# Fitting a nanobody to the HMA domain of HIPP7

The nanobody covers a helix and the neighbouring strand edge on its target, the HMA domain of heavy metal-associated isoprenylated plant protein 7 (HIPP7) from Arabidopsis thaliana. All structures are predictions, and every change in binding is a model's estimate, not a measurement.

Target sequence: PQEVVLKVYMHCEGCARKVRRCLKGFEGVEDVMTDCKTGKVVVKGEKADPLKVLARVQRKTHRQV

Starting nanobody: EVQLLESGGGLVQPGGSLRLSCAASGFLDDDDILSWVRQAPGKGPEWVSGITVSGRFEYYAASVKGRFTISRDNSKNTLYLQMNSLRAEDTAVYYCARYRPRDGRDGRGPRGQGTLVTVSS

Co-folded model of the target and the binder:
């Protein structure tokens, strides 16, 4: 089982939910946990590719400055 | 084209610290991801950490989270990996790599020759 820990600024729980939503069902991702206070996102999945996961989050949150 | 050059490896005791550098030359898109990949003797490569060129997003393998910190210095076009609380299992050759999301499969660009980190009493 592979875990990838992301550091992502999340202003509030709404931001955290958007991150979880953008990764739900993404290739290789089995579970996503967020903590908006620390900016931590834990992504679990045997087939999760950290580069693809990070690129996905970057693309989906690019316009959410 | 982008060239990557790693440095900073060496011999360190368990619990010690070491800072790796990766000098990048050439153009980097803000969407590019710079990463550290390591390979221990007799094992396959393992993703360690990565950061977007913009600096907005980082990732860490669970095995190094809380001990390693990735960073960039935009003024020097240099990627760093600060490694603290080193353990014997961190012994590996560490490589710097560039991933370009826009290119997809072709964006997994070059690695340098790597820099050896040995954690041993």
């Amino acid at each position: 089982p592979q875990e990838v820990v992301l550091k992502v600024y999340m202003h509030c729980e709404g931001c955290a939910r958007k991150v979880r939503r953008c990764l739900k069902g993404f290739e290789g991702v089995e579970d996503v946990m967020t903590d908006c206070k620390t900016g931590k996102v834990v992504v679990k999945g045997e087939k999760a590719d950290p580069l693809k996961v990070l690129a996905r989050v970057q693309r989906k949150t690019h316009r959410q400055v | 084209e982008v060239q990557l050059l790693e440095s900073g490896g060496g011999l360190v005791q368990p619990g010690g610290s070491l800072r790796l550098s990766c000098a990048a030359s050439g153009f980097l898109d803000d969407d590019d991801i710079l990463s550290w990949v390591r390979q221990a003797p007799g094992k396959g490569p393992e993703w360690v950490s990565g950061i977007t060129v913009s600096g907005r997003f980082e990732y860490y393998a669970a095995s190094v989270k809380g001990r390693f910190t990735i960073s960039r210095d935009n003024s020097k076009n240099t990627l760093y990996l600060q490694m603290n609380s080193l353990r014997a299992e961190d012994t590996a050759v560490y490589y710097c790599a560039r991933y370009r999301p826009r290119d997809g499969r072709d964006g997994r660009g070059p690695r340098g020759q790597g820099t050896l980190v040995t954690v041993s009493s």

Numbering runs sequentially along each chain, not by an antibody scheme, and residues are the binder's unless marked as the target's. Each mutant is made from, and compared with, the working design, the best one so far.

## The loops around the rim

Problem: P101 in CDR3 rests against A55 of the target helix. What does P101F do?

Solution: The mutant ranks about the same and is set aside. The ring reaches target R59 instead, while other contacts come and go with no net benefit.

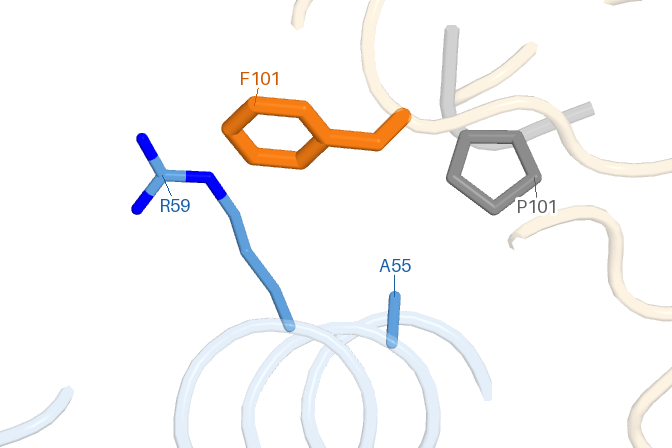
P101F beside target A55 and R59, with the old side chain gray, the new one orange and target residues blue. These views use one predicted model apiece and draw its polar contacts as dashes; only those that persist from model to model count as bonds in the text.

Problem: R105 in CDR3 has no steady target contact. Does R105G matter?

Solution: The score holds level, and arginine stays. Glycine finds no partner either, though R108 loses its salt bridge to target D49.

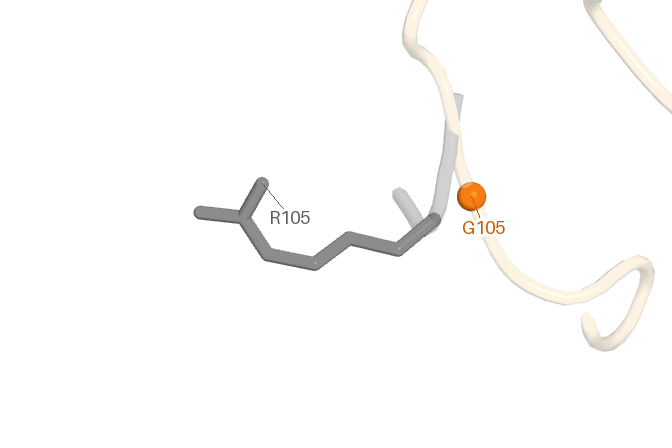
R105G, with no target residue close enough to draw.

Problem: R56 in CDR2 grazes target K7, T61 and H62. How does R56N fare?

Solution: It ties with the working design and is dropped. Asparagine hydrogen-bonds to target R63, to no evident advantage.

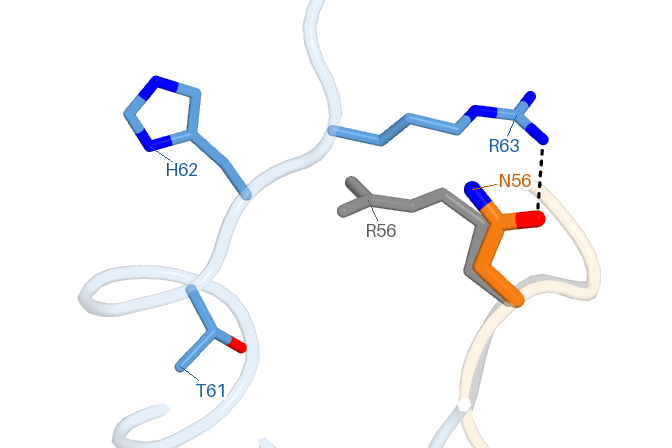
R56N with target T61, H62 and R63.

Problem: R108 in CDR3 pairs its charge with target D49. What follows from R108N?

Solution: The ranking hardly moves, so R108 remains. The salt bridge disappears, suggesting that it contributes little.

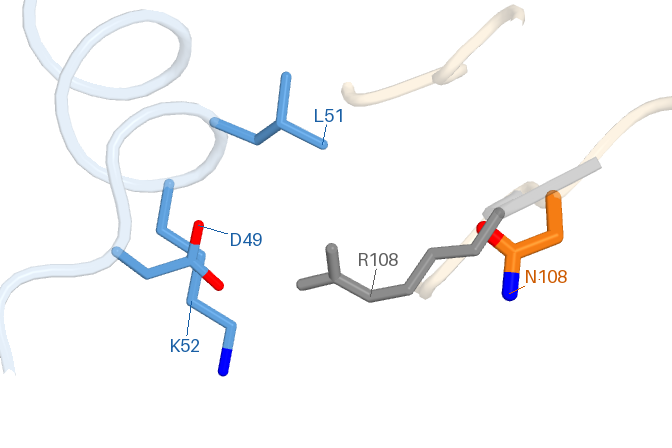
R108N near target D49, L51 and K52.

## The helix face and adjoining strand

Problem: In CDR1, D30 brushes target Q58, D31 makes a backbone hydrogen bond to it, and I33 covers target L51, L54 and A55. What happens with D30L, D31E and I33D together?

Solution: This mutant scores far below the working design and is discarded. The model cannot place it reliably on the target. A charge at position 33 facing nonpolar residues is a plausible cause, but no mutation is isolated.

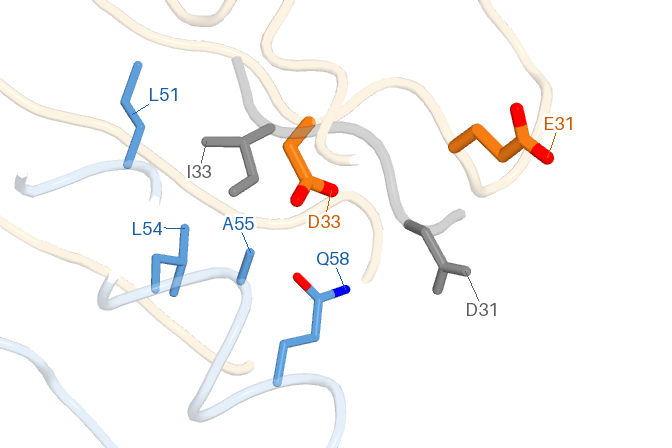
I33D and D31E with target L51, L54, A55 and Q58.

Problem: F57 in CDR2 sits between strand and helix, against target V8, L54, V57 and Q58. How does F57W compare?

Solution: The two rank alike, and the mutation is not kept. Tryptophan retains those partners and adds target T61, so extra bulk seems to buy nothing.

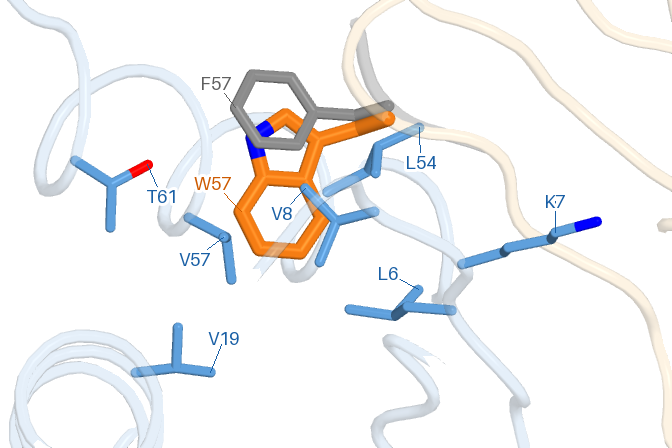
F57W among target residues including V8, L54, V57 and T61.

Problem: R108 still bridges to target D49. What does R108S do?

Solution: The score is essentially unchanged, as is the working design. Serine, like asparagine, makes no lasting contact, again suggesting a dispensable bridge.

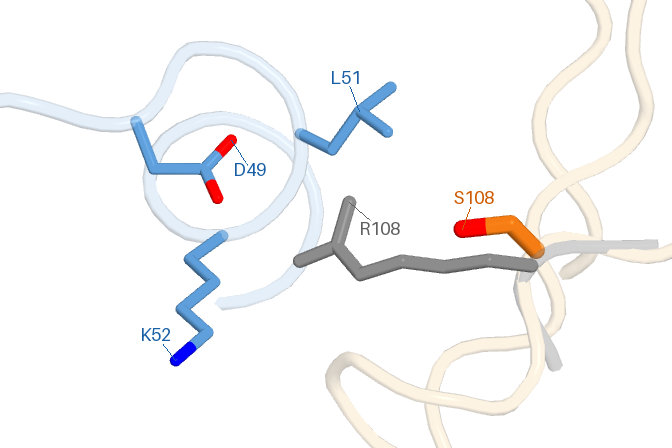
R108S near target D49, L51 and K52.

Problem: F57L replaces the ring touching target V8, L54, V57 and Q58 with a branched chain. Where does it rank?

Solution: It ranks better and becomes the working design. Leucine touches the same residues, so the gain may lie in a more comfortable fit.

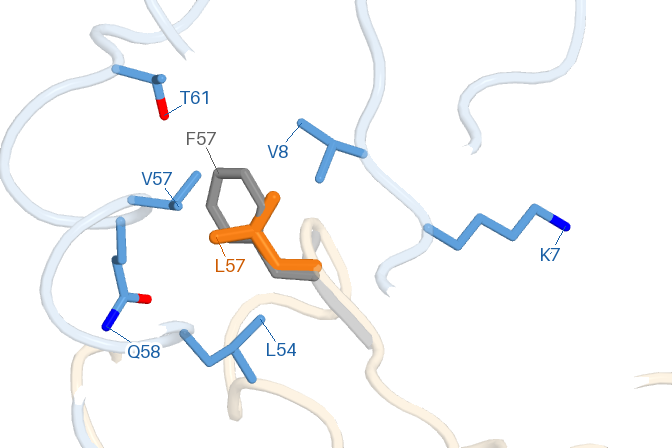
F57L with target residues including V8, L54, V57 and Q58.

Problem: L57 now meets target V8, L54, V57 and Q58. What comes of L57I, which moves the branch nearer the backbone?

Solution: Isoleucine scores above leucine and is carried forward. It also reaches target L6, while R56 gains a backbone pairing with target Y9 and a hydrogen bond to target Q58. Some helix contacts lapse elsewhere. Isoleucine's preference for extended backbones may help align CDR2 with the target strand.

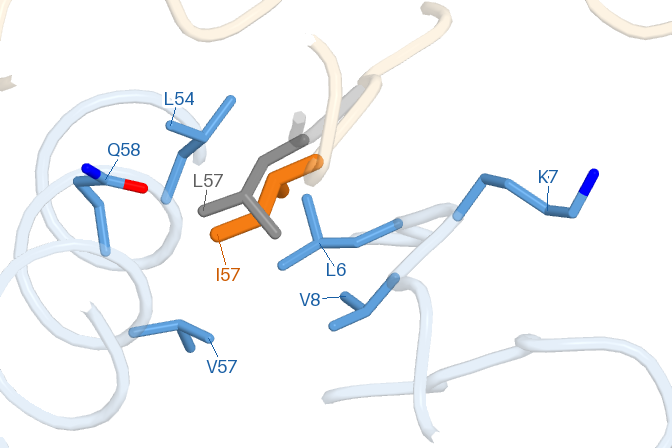
L57I with target L6, K7, V8, L54, V57 and Q58.

## CDR3 and CDR1 along the helix

Problem: R105 still lacks a steady partner. How does R105G fare alongside I57?

Solution: It ranks level and is left behind. Glycine stays out of the interface, though R56 picks up a hydrogen bond to target T61.

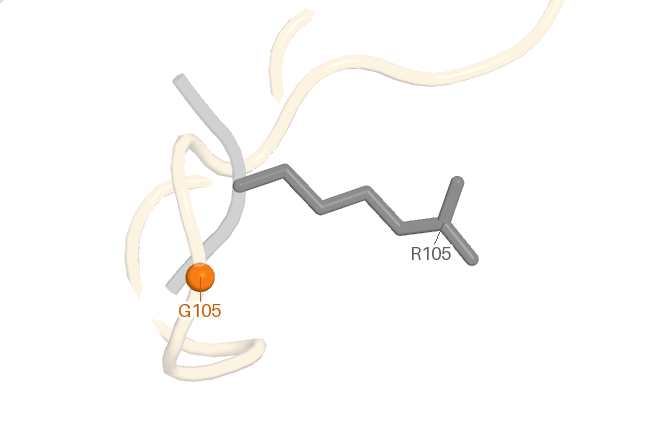
R105G, with no target residue within drawing range.

Problem: D30 now makes a backbone hydrogen bond to target Q58. What does D30H change?

Solution: The score barely shifts, so D30 stays. Histidine only skims target Q58 and H62, and D31 takes over the bond, perhaps compensating.

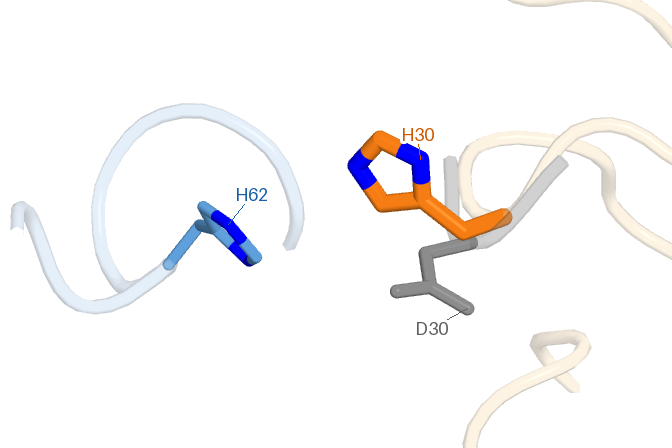
D30H beside target H62.

Problem: D106 in CDR3 just reaches target L51. What is the effect of D106I?

Solution: The mutant scores about the same and is not adopted. Isoleucine settles against target L51 and K52, but added contact alone does not lift the ranking.

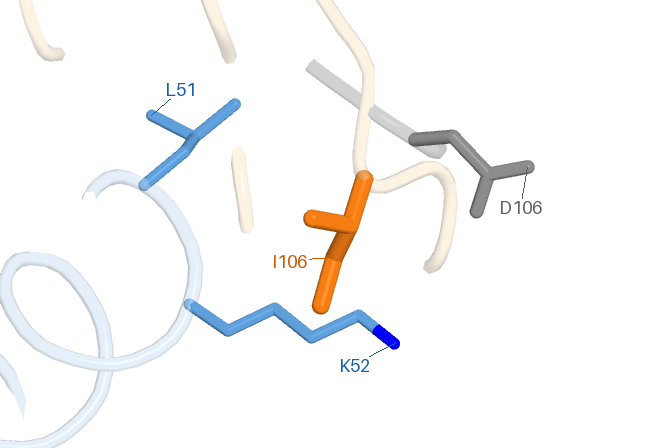
D106I with target L51 and K52.

Problem: I33 lies against target L54 and A55. How does I33T compare?

Solution: It ranks worse, and isoleucine is retained. Threonine keeps target L54 but loses target A55, while T52 and S54 gain hydrogen bonds to target Q58. A smaller, more polar side chain probably covers this greasy patch less well.

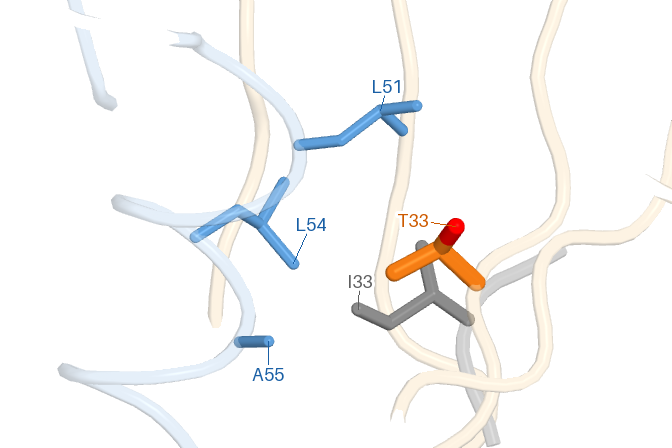
I33T facing target L51, L54 and A55.

## CDR2 and CDR3 across strand and helix

Problem: T52 contacts target Q58, S54 grazes it, and I57 fits among target L6, V8, L54, V57 and Q58. What do T52S, S54D and I57P do together?

Solution: The combination ranks far worse and is rejected. S52 and D54 hydrogen-bond to target Q58 and H62 respectively, but P57 misses target L6, and R56 loses its backbone pairing with target Y9. Proline may distort the strand, though its share of the loss is not isolated.

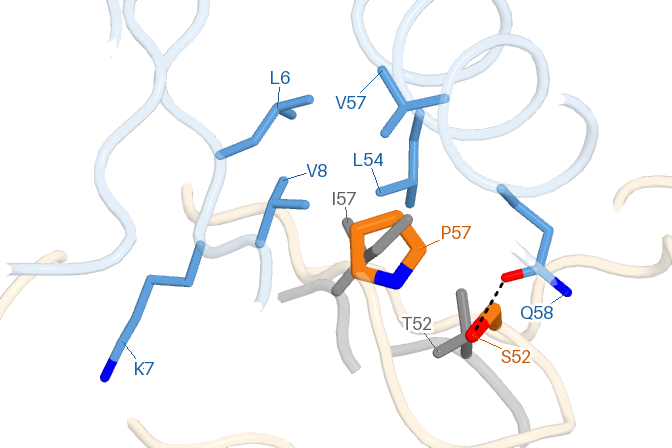
I57P and T52S with target residues including L6, V8, L54 and Q58.

Problem: R56 bonds to target Y9 and Q58 and leans on target H62 and V65. I57 spans strand and helix, while G107 has no steady contact. How do R56E, I57V and G107Y fare together?

Solution: They score far below the working design, which stands. E56 keeps only the backbone bond to target Y9, the shorter valine loses target V57 and Q58, and Y107 finds no partner. Reduced contact at 56 and 57 is a likely cause, but the blame cannot be divided.

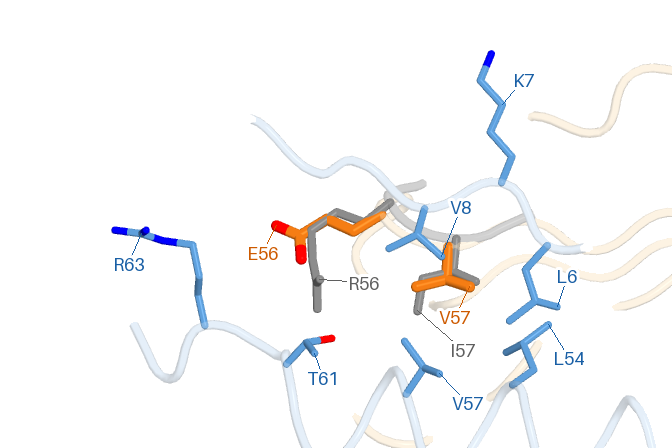
I57V and R56E with target residues including L6, V8, V57 and R63.

Problem: In CDR3, Y99 touches target L51, P101 touches target A55, and G107 remains unengaged. What results from Y99I, P101A and G107Y?

Solution: The mutant ranks better, and all three mutations enter the working design. I99 and A101 both meet target L51, Y107 makes no steady contact, and Y60 regains a backbone bond with target V5. Smaller side chains may let the binder settle along the strand, but no single mutation can take the credit.

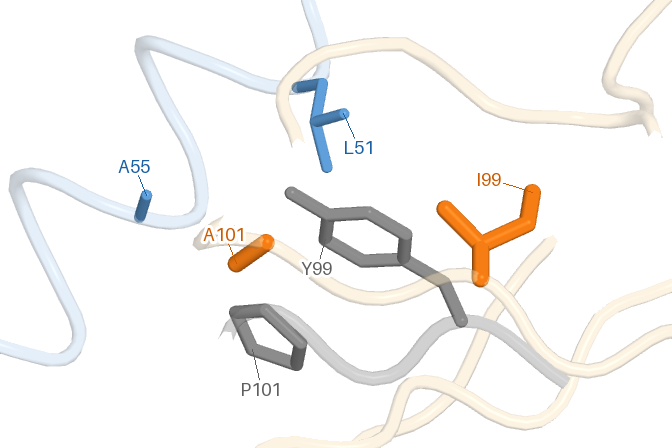
P101A and Y99I near target L51 and A55, with the old binder laid onto the new pose.

Problem: I57 currently contacts target V8, L54, V57 and Q58. What happens when I57F restores the original ring?

Solution: Phenylalanine scores far below isoleucine, which stays. The ring keeps target V8 and V57 and reaches target T61, but leaves target L54 and Q58. As F57L suggests, an aromatic shape seems to fit this site less well.

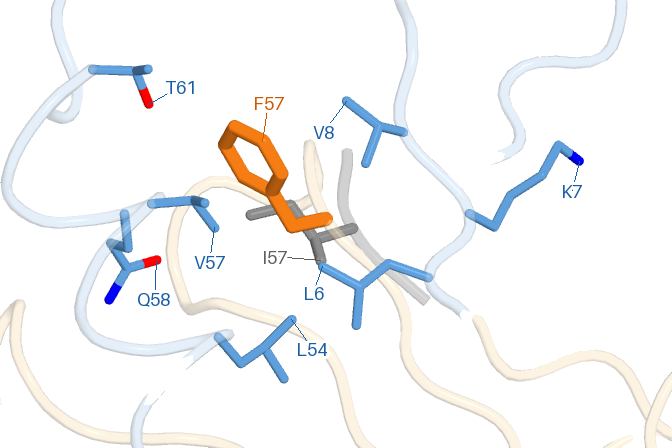
I57F among target residues including V8, L54, V57, Q58 and T61.

## The whole interface

The best design carries F57I, Y99I, P101A and G107Y. It ranks far better than the start, and its interface is confidently predicted.

Final nanobody: EVQLLESGGGLVQPGGSLRLSCAASGFLDDDDILSWVRQAPGKGPEWVSGITVSGRIEYYAASVKGRFTISRDNSKNTLYLQMNSLRAEDTAVYYCARIRARDGRDYRGPRGQGTLVTVSS

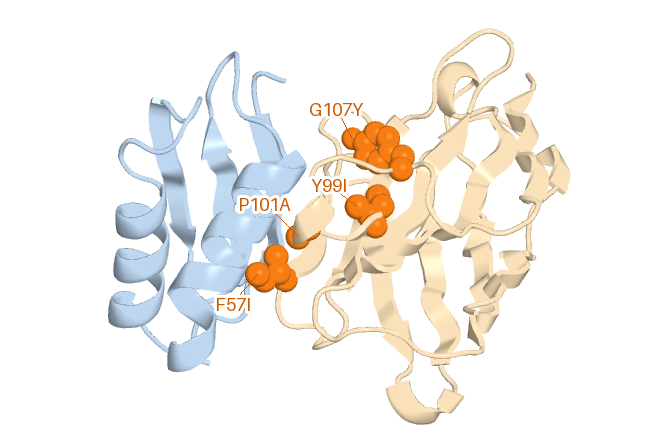
The final complex, with the target pale blue, the binder pale orange and side chains that differ from the start as orange spheres.

The predictions favor a binder that pairs with the target strand while covering the helix with nonpolar side chains. The backbones of R56, E58 and Y60 bond to target Y9, K7 and V5. Between strand and helix, position 57 does best with a medium-sized aliphatic residue: isoleucine first, then leucine, ahead of the aromatics. Position 33 favors hydrophobic isoleucine against target L54. Compact I99 and A101 cover target L51, though they are tested only together with Y107. W47 and Y59, never varied, add contact around target P50.

The predictions argue against polar or charged residues at 33 and rings at 57, and, less directly, against proline or valine at 57 combined with acidic substitutions nearby. Single mutations at 30, 105, 106 and 108 leave predicted binding about the same, so fit at the centre appears to matter more than contacts at the rim.